Our target is a bacterial cupin: MPKPLVNLNDVVFTDIEENGYYTSKRAQFSAAIGAKKLGYNLTELPPGKAQCPFHNHRAEEEMFLILEGEGELRYGDQRYKIRPHDVIACPTGDRSTAHQIINTGSTTMRYLSLSTLAEIEVCEYPDSDKIGVHADAPSPGVHKMFRAASTVDYYDGESTEPPLPRD

Our starting binder is a nanobody, numbered sequentially along the chain: QVQLVESGGGLVQAGGSLRLSCAASGYEVGDYNSGWYRQAPGKERELVAGIPAFSDNTYYADSVKGRFTISRDNAKNTVYLQMNSLKPEDTAVYYCAAGAPGRKRPAYWGQGTQVTVSS

Predicted structure:
Amino acid sequence: MPKPLVNLNDVVFTDIEENGYYTSKRAQFSAAIGAKKLGYNLTELPPGKAQCPFHNHRAEEEMFLILEGEGELRYGDQRYKIRPHDVIACPTGDRSTAHQIINTGSTTMRYLSLSTLAEIEVCEYPDSDKIGVHADAPSPGVHKMFRAASTVDYYDGESTEPPLPRD
Amino acid sequence: QVQLVESGGGLVQAGGSLRLSCAASGYEVGDYNSGWYRQAPGKERELVAGIPAFSDNTYYADSVKGRFTISRDNAKNTVYLQMNSLKPEDTAVYYCAAGAPGRKRPAYWGQGTQVTVSS
């Protein structure tokens, strides 16, 4: 059985993102200590940066716990100041539950990021009108990003003729 | 099922070069954050180089900057680590790992490949 604990000072950062404003690193330690239905990581966020775009989840509920640093939370149409020991609930929903944590301070922000884990997820990105679709199983999975306006009719591209009969 | 398979390790003299490969199956490498990690005996595993999903904005640990280059070939579904000017301190088991951006999923890990740099 894995040891069911780890100190956050000892975690290994596995996810490094350096994409301009979207700059962060995350340690995905939860599975290594035995988590099964929850995923959680430590996120470090430099001054002036965000980890991800403003988004909502249709399947995975999220929670954040601010450990160090100060910043802002965008949530729906609101902005909130955030500080150490703030706990943030991000339930599933539409754009009224969309959220983004921004380091508006002068030092590195650290926070614990947690979610439920779903086999299929739809994320929406209101700032850019995108929809992300994610399914890990069966392999190979589906991980695609679409403009929200790129819909097609259900029958578009489908044959209007029955298949040839088998003899 | 996802698999990551490292290759290209071996014994090399100080100052030499090696190219590690991480062949992925079960997902598209361009859609995931990828990284190379190493673990020397008695030491903790450390991130050496990273390349994010959908971007070529690479990351390098200070100890390898200017000597190592991470890259990705989407057509071959493979991530590479070019290691130049190797030092005995680079001796370790090297692992590739991948994680889905924007989700809190466990990372996928390879089995590792040994790199030994002799003086």

Every structure and every effect on binding here is a computer prediction, and none is a measurement.

## Mutant 1

We begin in the binder's CDR3 loop, where Ala100 grazes target Asp15 and Arg26. Ala100 to Pro is evaluated for its effect on binding, and the computed call is strongly unfavorable. No reliable pose emerges. Proline restricts the backbone and removes its amide hydrogen, which may distort the loop.

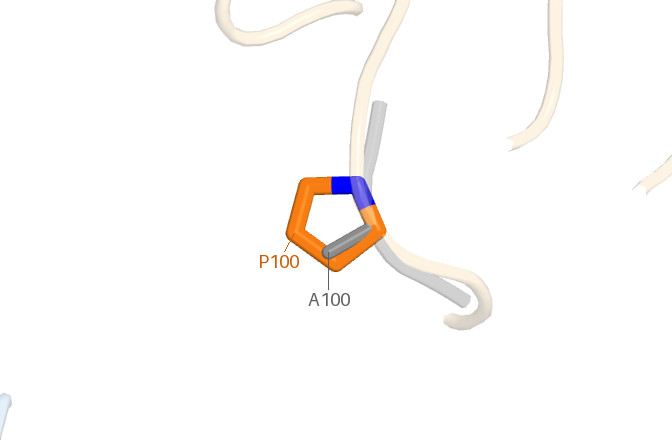
Ala100 to Pro is overlaid on the earlier pose, with the old side chain gray and the new one orange; target residues, blue in other close-ups, are too distant to draw. Throughout, dashed lines are the polar contacts of just the one model drawn; some don't hold up in repeat predictions, and the text doesn't count them.

## Mutant 2

In CDR2, Ser55 lightly touches target Asn19. Once Ser55 to Val is introduced, the predicted interaction weakens. The binder cannot be placed with confidence, but perhaps a branched, nonpolar group suits this polar neighbor less than a hydroxyl does.

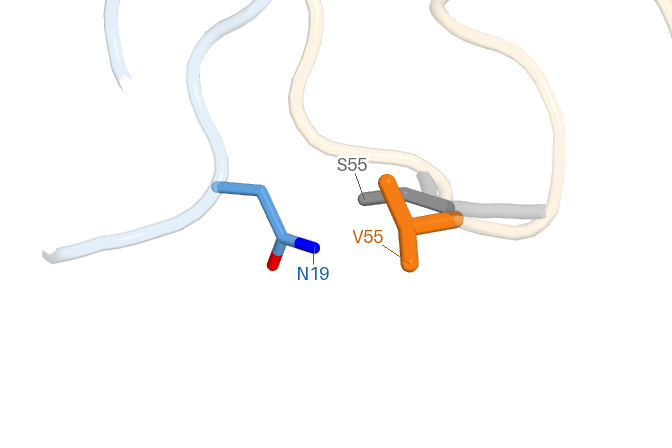
Ser55 to Val is overlaid on the earlier pose, beside target Asn19.

## Mutant 3

Now we pair Pro52 to Ile in CDR2 with Gly102 to Arg in CDR3. The proline rests against target Glu17, and the glycine brushes target Arg26. In our computational screen, the pair is predicted to leave binding about unchanged, so neither swap is kept.

The pose, however, is different. Ile52 has no lasting contact, while Arg102 forms salt bridges with target Glu60 and Asp136, hydrogen-bonds to the target's Ala118 backbone, and lies against its Glu121 and His134. Binder Arg103 and Arg105 already pair with those two acids in the starting pose, which may explain the lack of gain.

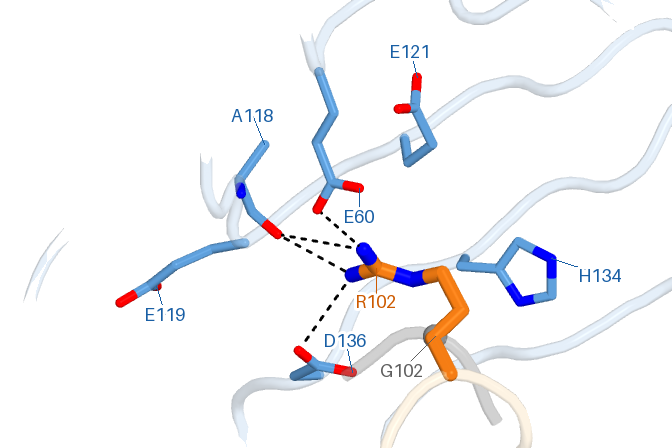
Gly102 to Arg appears near target Glu60, Ala118, Glu121, His134 and Asp136, with the old binder overlaid on the new pose.

## Mutant 4

Let's talk about Asn57 to Ser in CDR2, together with Gly99 to Arg in CDR3. Asn57 leans on target Glu18 and hydrogen-bonds to its backbone and to target Asn19, while Gly99 just reaches target Asp15. The pair is predicted to hurt binding, and gives no dependable pose. Serine may be too short for those hydrogen bonds, though we cannot separate the swaps.

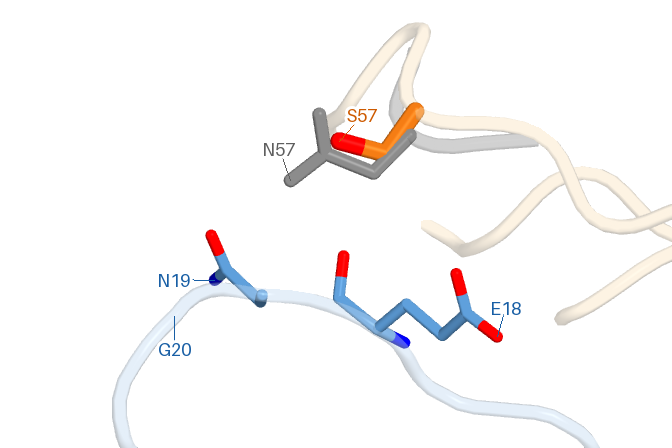
Asn57 to Ser is overlaid on the earlier pose, near target Glu18, Asn19 and Gly20.

## Mutant 5

In CDR1, Tyr32 makes only glancing contact with target Asp136 and His143. Next to the reference, our best design so far and still the starting sequence, the Tyr32 to Met mutant is predicted to bind far worse. Its placement is uncertain. Such faint contacts hardly explain the loss, so the ring may help shape the binder's loops.

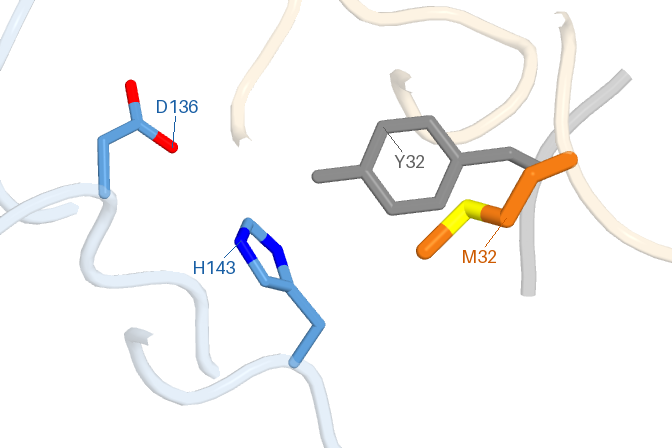
Tyr32 to Met is shown with target Asp136 and His143.

## Mutant 6

Arg103 in CDR3 forms salt bridges with target Glu60 and Asp136, rests on target His134, and hydrogen-bonds through its backbone to target Gln28. We evaluate Arg103 to Lys, and the computed call is strongly unfavorable. No convincing pose remains. Lysine keeps the positive charge, so charge alone cannot account for this.

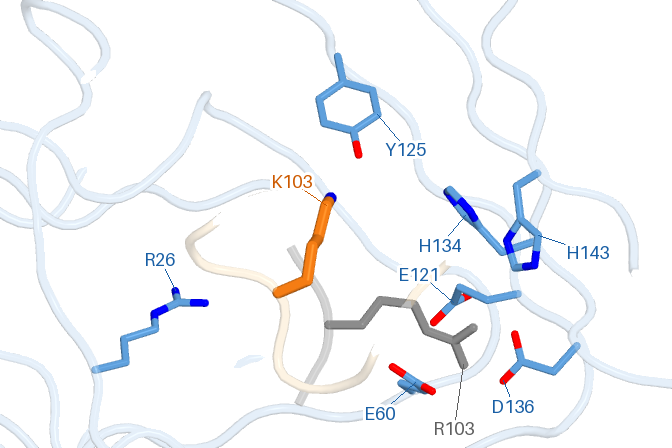
Arg103 to Lys is shown among target residues including Glu60, His134 and Asp136.

## Mutant 7

We return to binder Asn57 and its hydrogen bonds to target Glu18 and Asn19. Once Asn57 to Arg is introduced, the modelled interaction weakens sharply. There is no trustworthy pose to inspect, but arginine may be too long for a place where a compact amide fits.

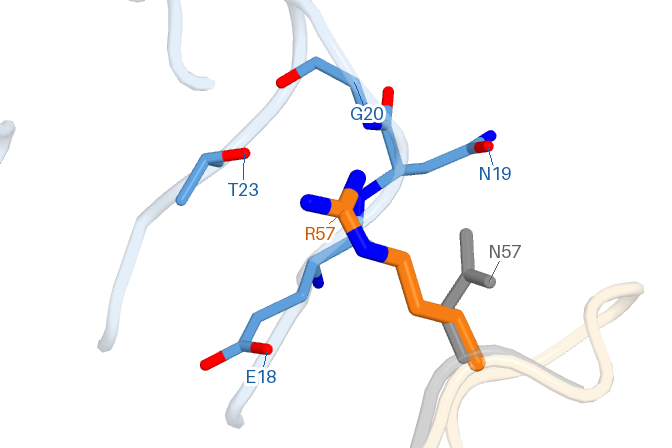
Asn57 to Arg is overlaid on the earlier pose, near target Glu18, Asn19, Gly20 and Thr23.

## Mutant 8

Next come Pro101 to His and Pro106 to Ala, both in CDR3. Pro101 skims target Glu17 and Arg26, and Pro106 sits against target Ala31. In our screen, the pair is predicted to strengthen binding, and it becomes the reference.

The new side chains do little directly: His101 grazes target Glu17, and Ala106 grazes target Ala31. Elsewhere, binder Glu28 and Asp31 gain salt bridges to target Lys144, while framework Tyr37 and Trp109 lose their packing against target Val12 and Thr14, respectively. Removing prolines may let the binder settle differently, though neither swap can take the credit alone.

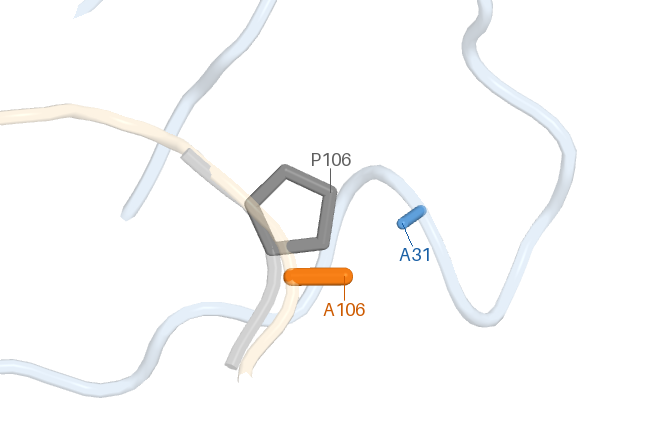
Pro106 to Ala is shown beside target Ala31.

## Mutant 9

Let's talk about Pro52 to Ile by itself. In the current reference, this CDR2 proline has no consistent target contact. The swap is predicted to help binding, and we carry it forward. Ile52 only brushes target Glu17, but nearby binder Phe54 now rests against target Lys144, suggesting an indirect benefit through the shape of CDR2.

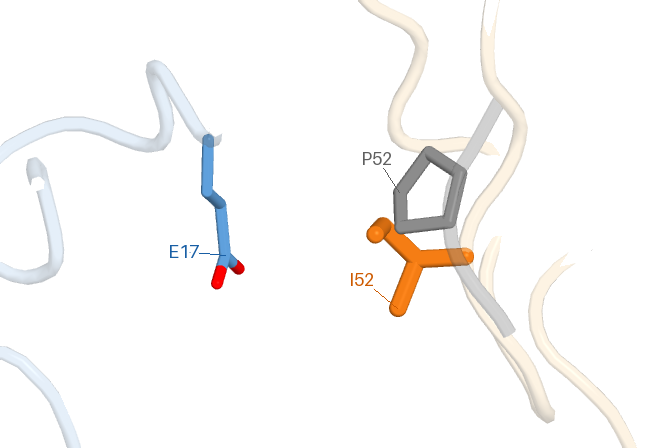
Pro52 to Ile is shown beside target Glu17.

## Mutant 10

In CDR3, His101 lightly touches target Glu17 and His134. Next to the reference, the His101 to Phe mutant is expected to bind far worse. It finds no reliable pose. Phenylalanine is larger and cannot form histidine's hydrogen bonds, so it may fit poorly in these polar surroundings.

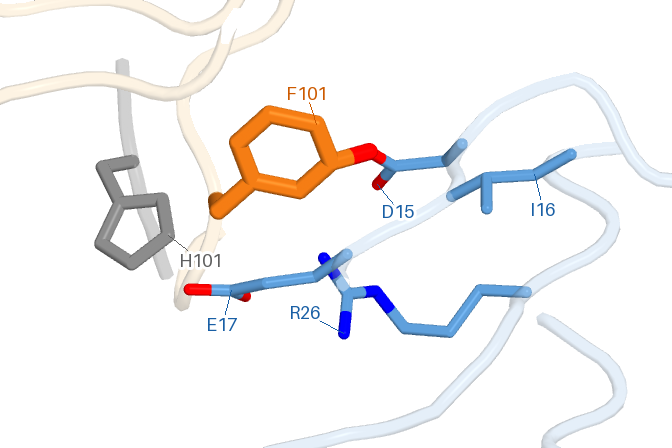
His101 to Phe is shown with target Asp15, Ile16, Glu17 and Arg26.

## Mutant 11

Binder Arg103 now pairs with target Glu60, hydrogen-bonds to the target's Ala118 backbone and leans on its His134. Arg103 to Ser is evaluated, and the computed call is neutral, so arginine stays. Ser103 makes just a backbone hydrogen bond to target Gln28. Arginine's contacts seem dispensable in this reference, which leaves the earlier lysine result unexplained.

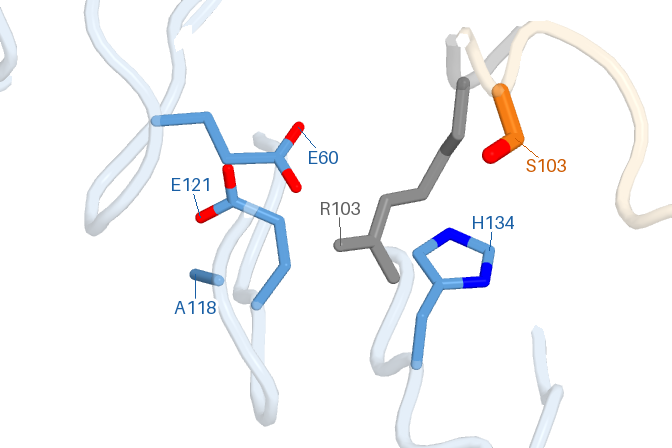
Arg103 to Ser is shown with target Glu60, Ala118, Glu121 and His134.

## Mutant 12

Next door in CDR3, Gly102 has no stable hold on the target. Once Gly102 to Arg is introduced alone, the predicted interaction strengthens, giving us a new reference.

This time Arg102 lies against target Gln51 and Cys52, close to the like charge of target Arg26. Binder Asp31 loses contact with target His143, and binder Arg103 loses its bond to target Ala118. The long side chain's added contact plausibly outweighs these costs.

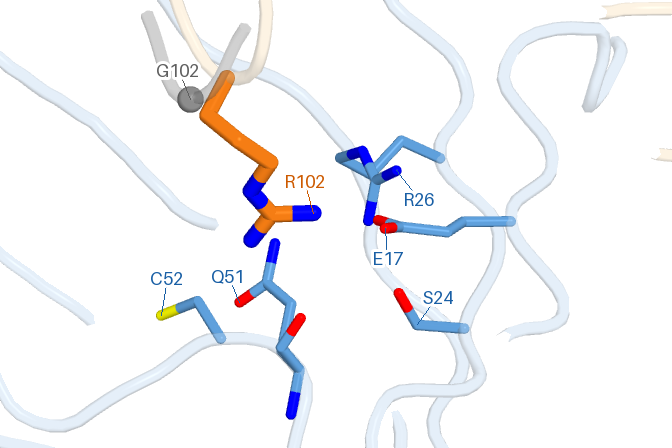
Gly102 to Arg is shown with target Glu17, Ser24, Arg26, Gln51 and Cys52.

## Mutant 13

Here Ala100 to Pro and His101 to Phe come together in CDR3. Ala100 now rests on target His143, and His101 skims target Glu17. Our screen predicts much weaker binding.

Pro100 has no lasting contact, and Phe101 only grazes target Glu17, His134 and Met145. Binder Arg103 regains its bond to target Ala118, while framework Glu44 leaves target Val12. Each swap was unfavorable alone in an earlier reference, so both may contribute.

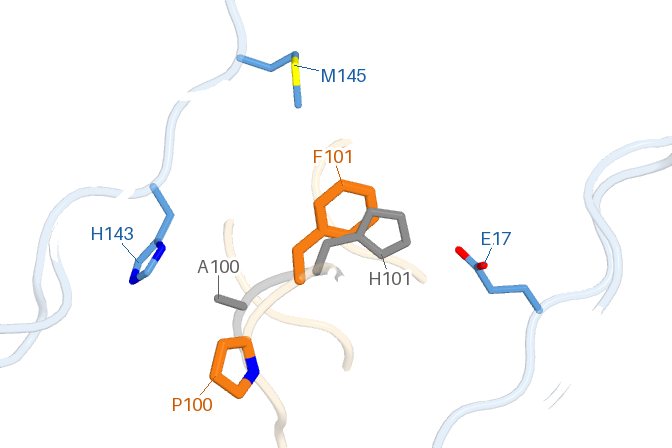
Ala100 to Pro and His101 to Phe are shown with target Glu17, His143 and Met145.

## Mutant 14

Let's talk about Phe54 to Pro in CDR2 with Arg105 to Tyr in CDR3. Phe54 covers target His143, Lys144 and Met145. Arg105 forms salt bridges with the target's Glu60 and Asp136, lies against its Leu117 and bonds to its Ala118 backbone. The pair is predicted to hurt binding badly, leaving no credible pose. Losing either the aromatic packing or the charge pairing could be responsible.

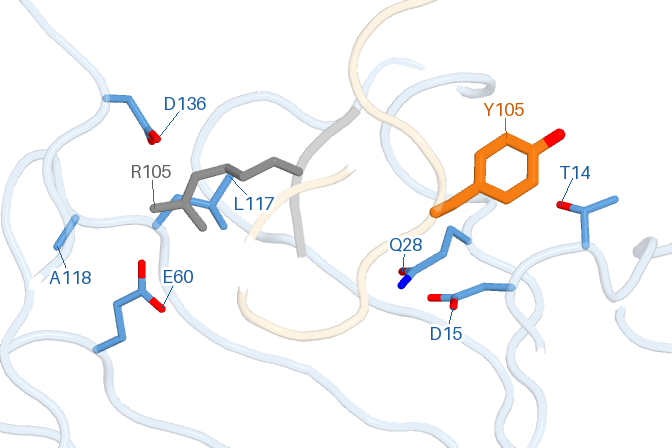
Arg105 to Tyr is overlaid on the earlier pose, near target Glu60, Leu117, Ala118 and Asp136.

## Mutant 15

Now we take Asn33 to Asp in CDR1 and Gly99 to Arg in CDR3. Neither old residue contacts the target consistently. Next to the reference, this mutant is predicted to bind better, and both swaps are kept.

Asp33 still has no steady target partner, but Arg99 forms a salt bridge with target Asp15 and rests on target Gln28. Binder Ile52 settles against target Glu17, while binder Ala100 leaves target His143. The salt bridge is a tempting explanation, but Arg99 is not isolated here, and it was also part of the unfavorable pair with Ser57.

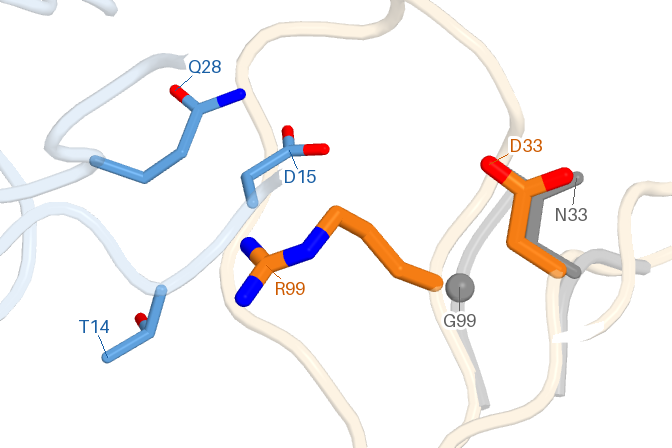
Gly99 to Arg and Asn33 to Asp are shown with target Thr14, Asp15 and Gln28.

## Mutant 16

Consider His101 to Tyr with Arg103 to Glu in CDR3. His101 brushes target Glu17, while Arg103 pairs with target Glu60 and Asp136 and leans on target Glu121 and His134. On evaluation, the computed call is strongly unfavorable.

The pose shifts, and Tyr101 just reaches target His134. Glu103 bonds through its backbone to target Gln28 and Asn41 and touches target Cys52, but sits near negative target Glu62. Binder Arg99 likewise approaches positive target Arg26, and binder Glu28 loses target Lys144. Framework Tyr37 moves its hydrogen bond from target Thr14 to Ile16. Charge repulsion and the bulkier ring may both matter.

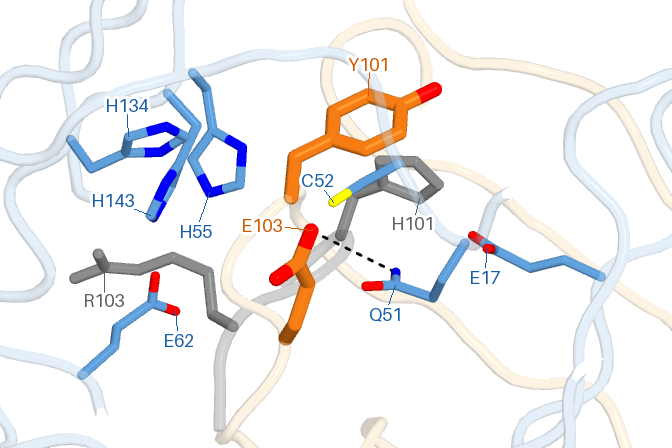
Arg103 to Glu and His101 to Tyr are shown with target residues including Glu17, Cys52, Glu62 and His134.

## Mutant 17

In CDR2, Tyr59 lies across target Ile16 and Glu18. In CDR3, Lys104 nestles against the target's Gly39 and Ser113 through Ser115, with a salt bridge to its Glu62 and a hydrogen bond to its Ser113. Once Tyr59 to Thr and Lys104 to Asn are introduced, the modelled interaction weakens.

Thr59 hydrogen-bonds to the target's Glu18 backbone, and Asn104 to its Gly39 backbone, Asn41 and Ser115. The salt bridge to target Glu62 disappears, as does the one from binder Glu28 to target Lys144. The new hydrogen bonds apparently cannot repay the lost charge pairing and packing.

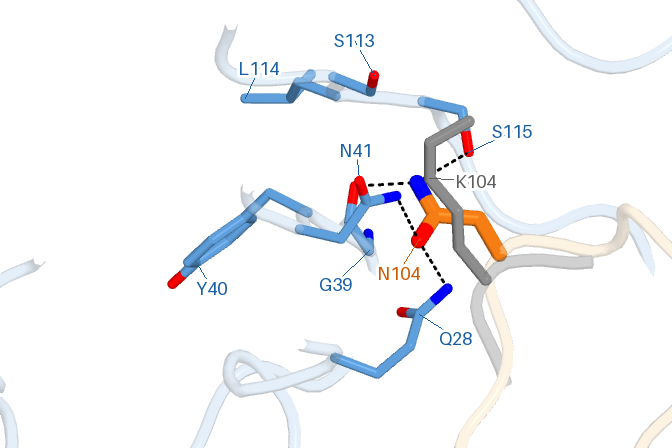
Lys104 to Asn is shown with target residues including Gly39, Asn41, Ser113 and Ser115.

## Mutant 18

In CDR1, Tyr32 now rests on target His143 and hydrogen-bonds to it. In our screen, Tyr32 to Lys is predicted to weaken binding greatly. Lys32 gains a salt bridge to target Asp136, but binder Asp31, Ile52 and Tyr59 lose their packing against target Lys144, Glu17 and Glu18, respectively. As with methionine, a flexible chain seems a poor substitute for the ring.

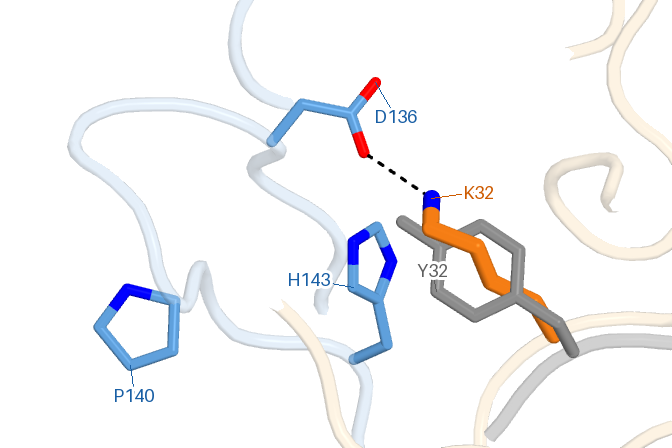
Tyr32 to Lys is shown with target Asp136, Pro140 and His143.

## What this target wants

The best design is mutant 15, which has a confidently modelled interface and is predicted to bind far better than the start. It carries Asn33 to Asp, Pro52 to Ile, Gly99 to Arg, Pro101 to His, Gly102 to Arg and Pro106 to Ala.

Here is its sequence: QVQLVESGGGLVQAGGSLRLSCAASGYEVGDYDSGWYRQAPGKERELVAGIIAFSDNTYYADSVKGRFTISRDNAKNTVYLQMNSLKPEDTAVYYCAARAHRRKRAAYWGQGTQVTVSS

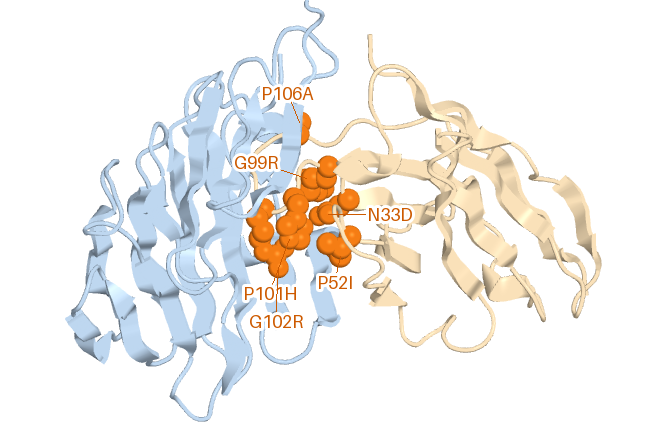
The final complex shows the target in pale blue and the binder in pale orange, with side chains that differ from the start as orange spheres.

The predictions favor long, positive side chains in CDR3 that reach the target's acids. In the final model, binder Arg99 pairs with target Asp15, Arg102 with target Glu17, Lys104 with target Glu62, and Arg103 and Arg105 with target Glu60 and Asp136. Position 103 is less clear-cut, since one reference tolerates serine there.

Around target His143 through Met145, they favor aromatic binder residues, Tyr32 and Phe54, with acidic Glu28 and Asp31 facing target Lys144. Along the target strand from Thr14 to Asn19, they support keeping the binder's Tyr37, Leu47, Ile52 and Tyr59 for packing, and its compact, polar Asn57.

On the binder, the predictions argue against proline at 100, phenylalanine at 101, lysine at 103, valine at 55, arginine at 57 and flexible replacements for Tyr32. Less firmly, because the swaps come in pairs, they also disfavor an acid at 103 and removing the charge at 104 or 105.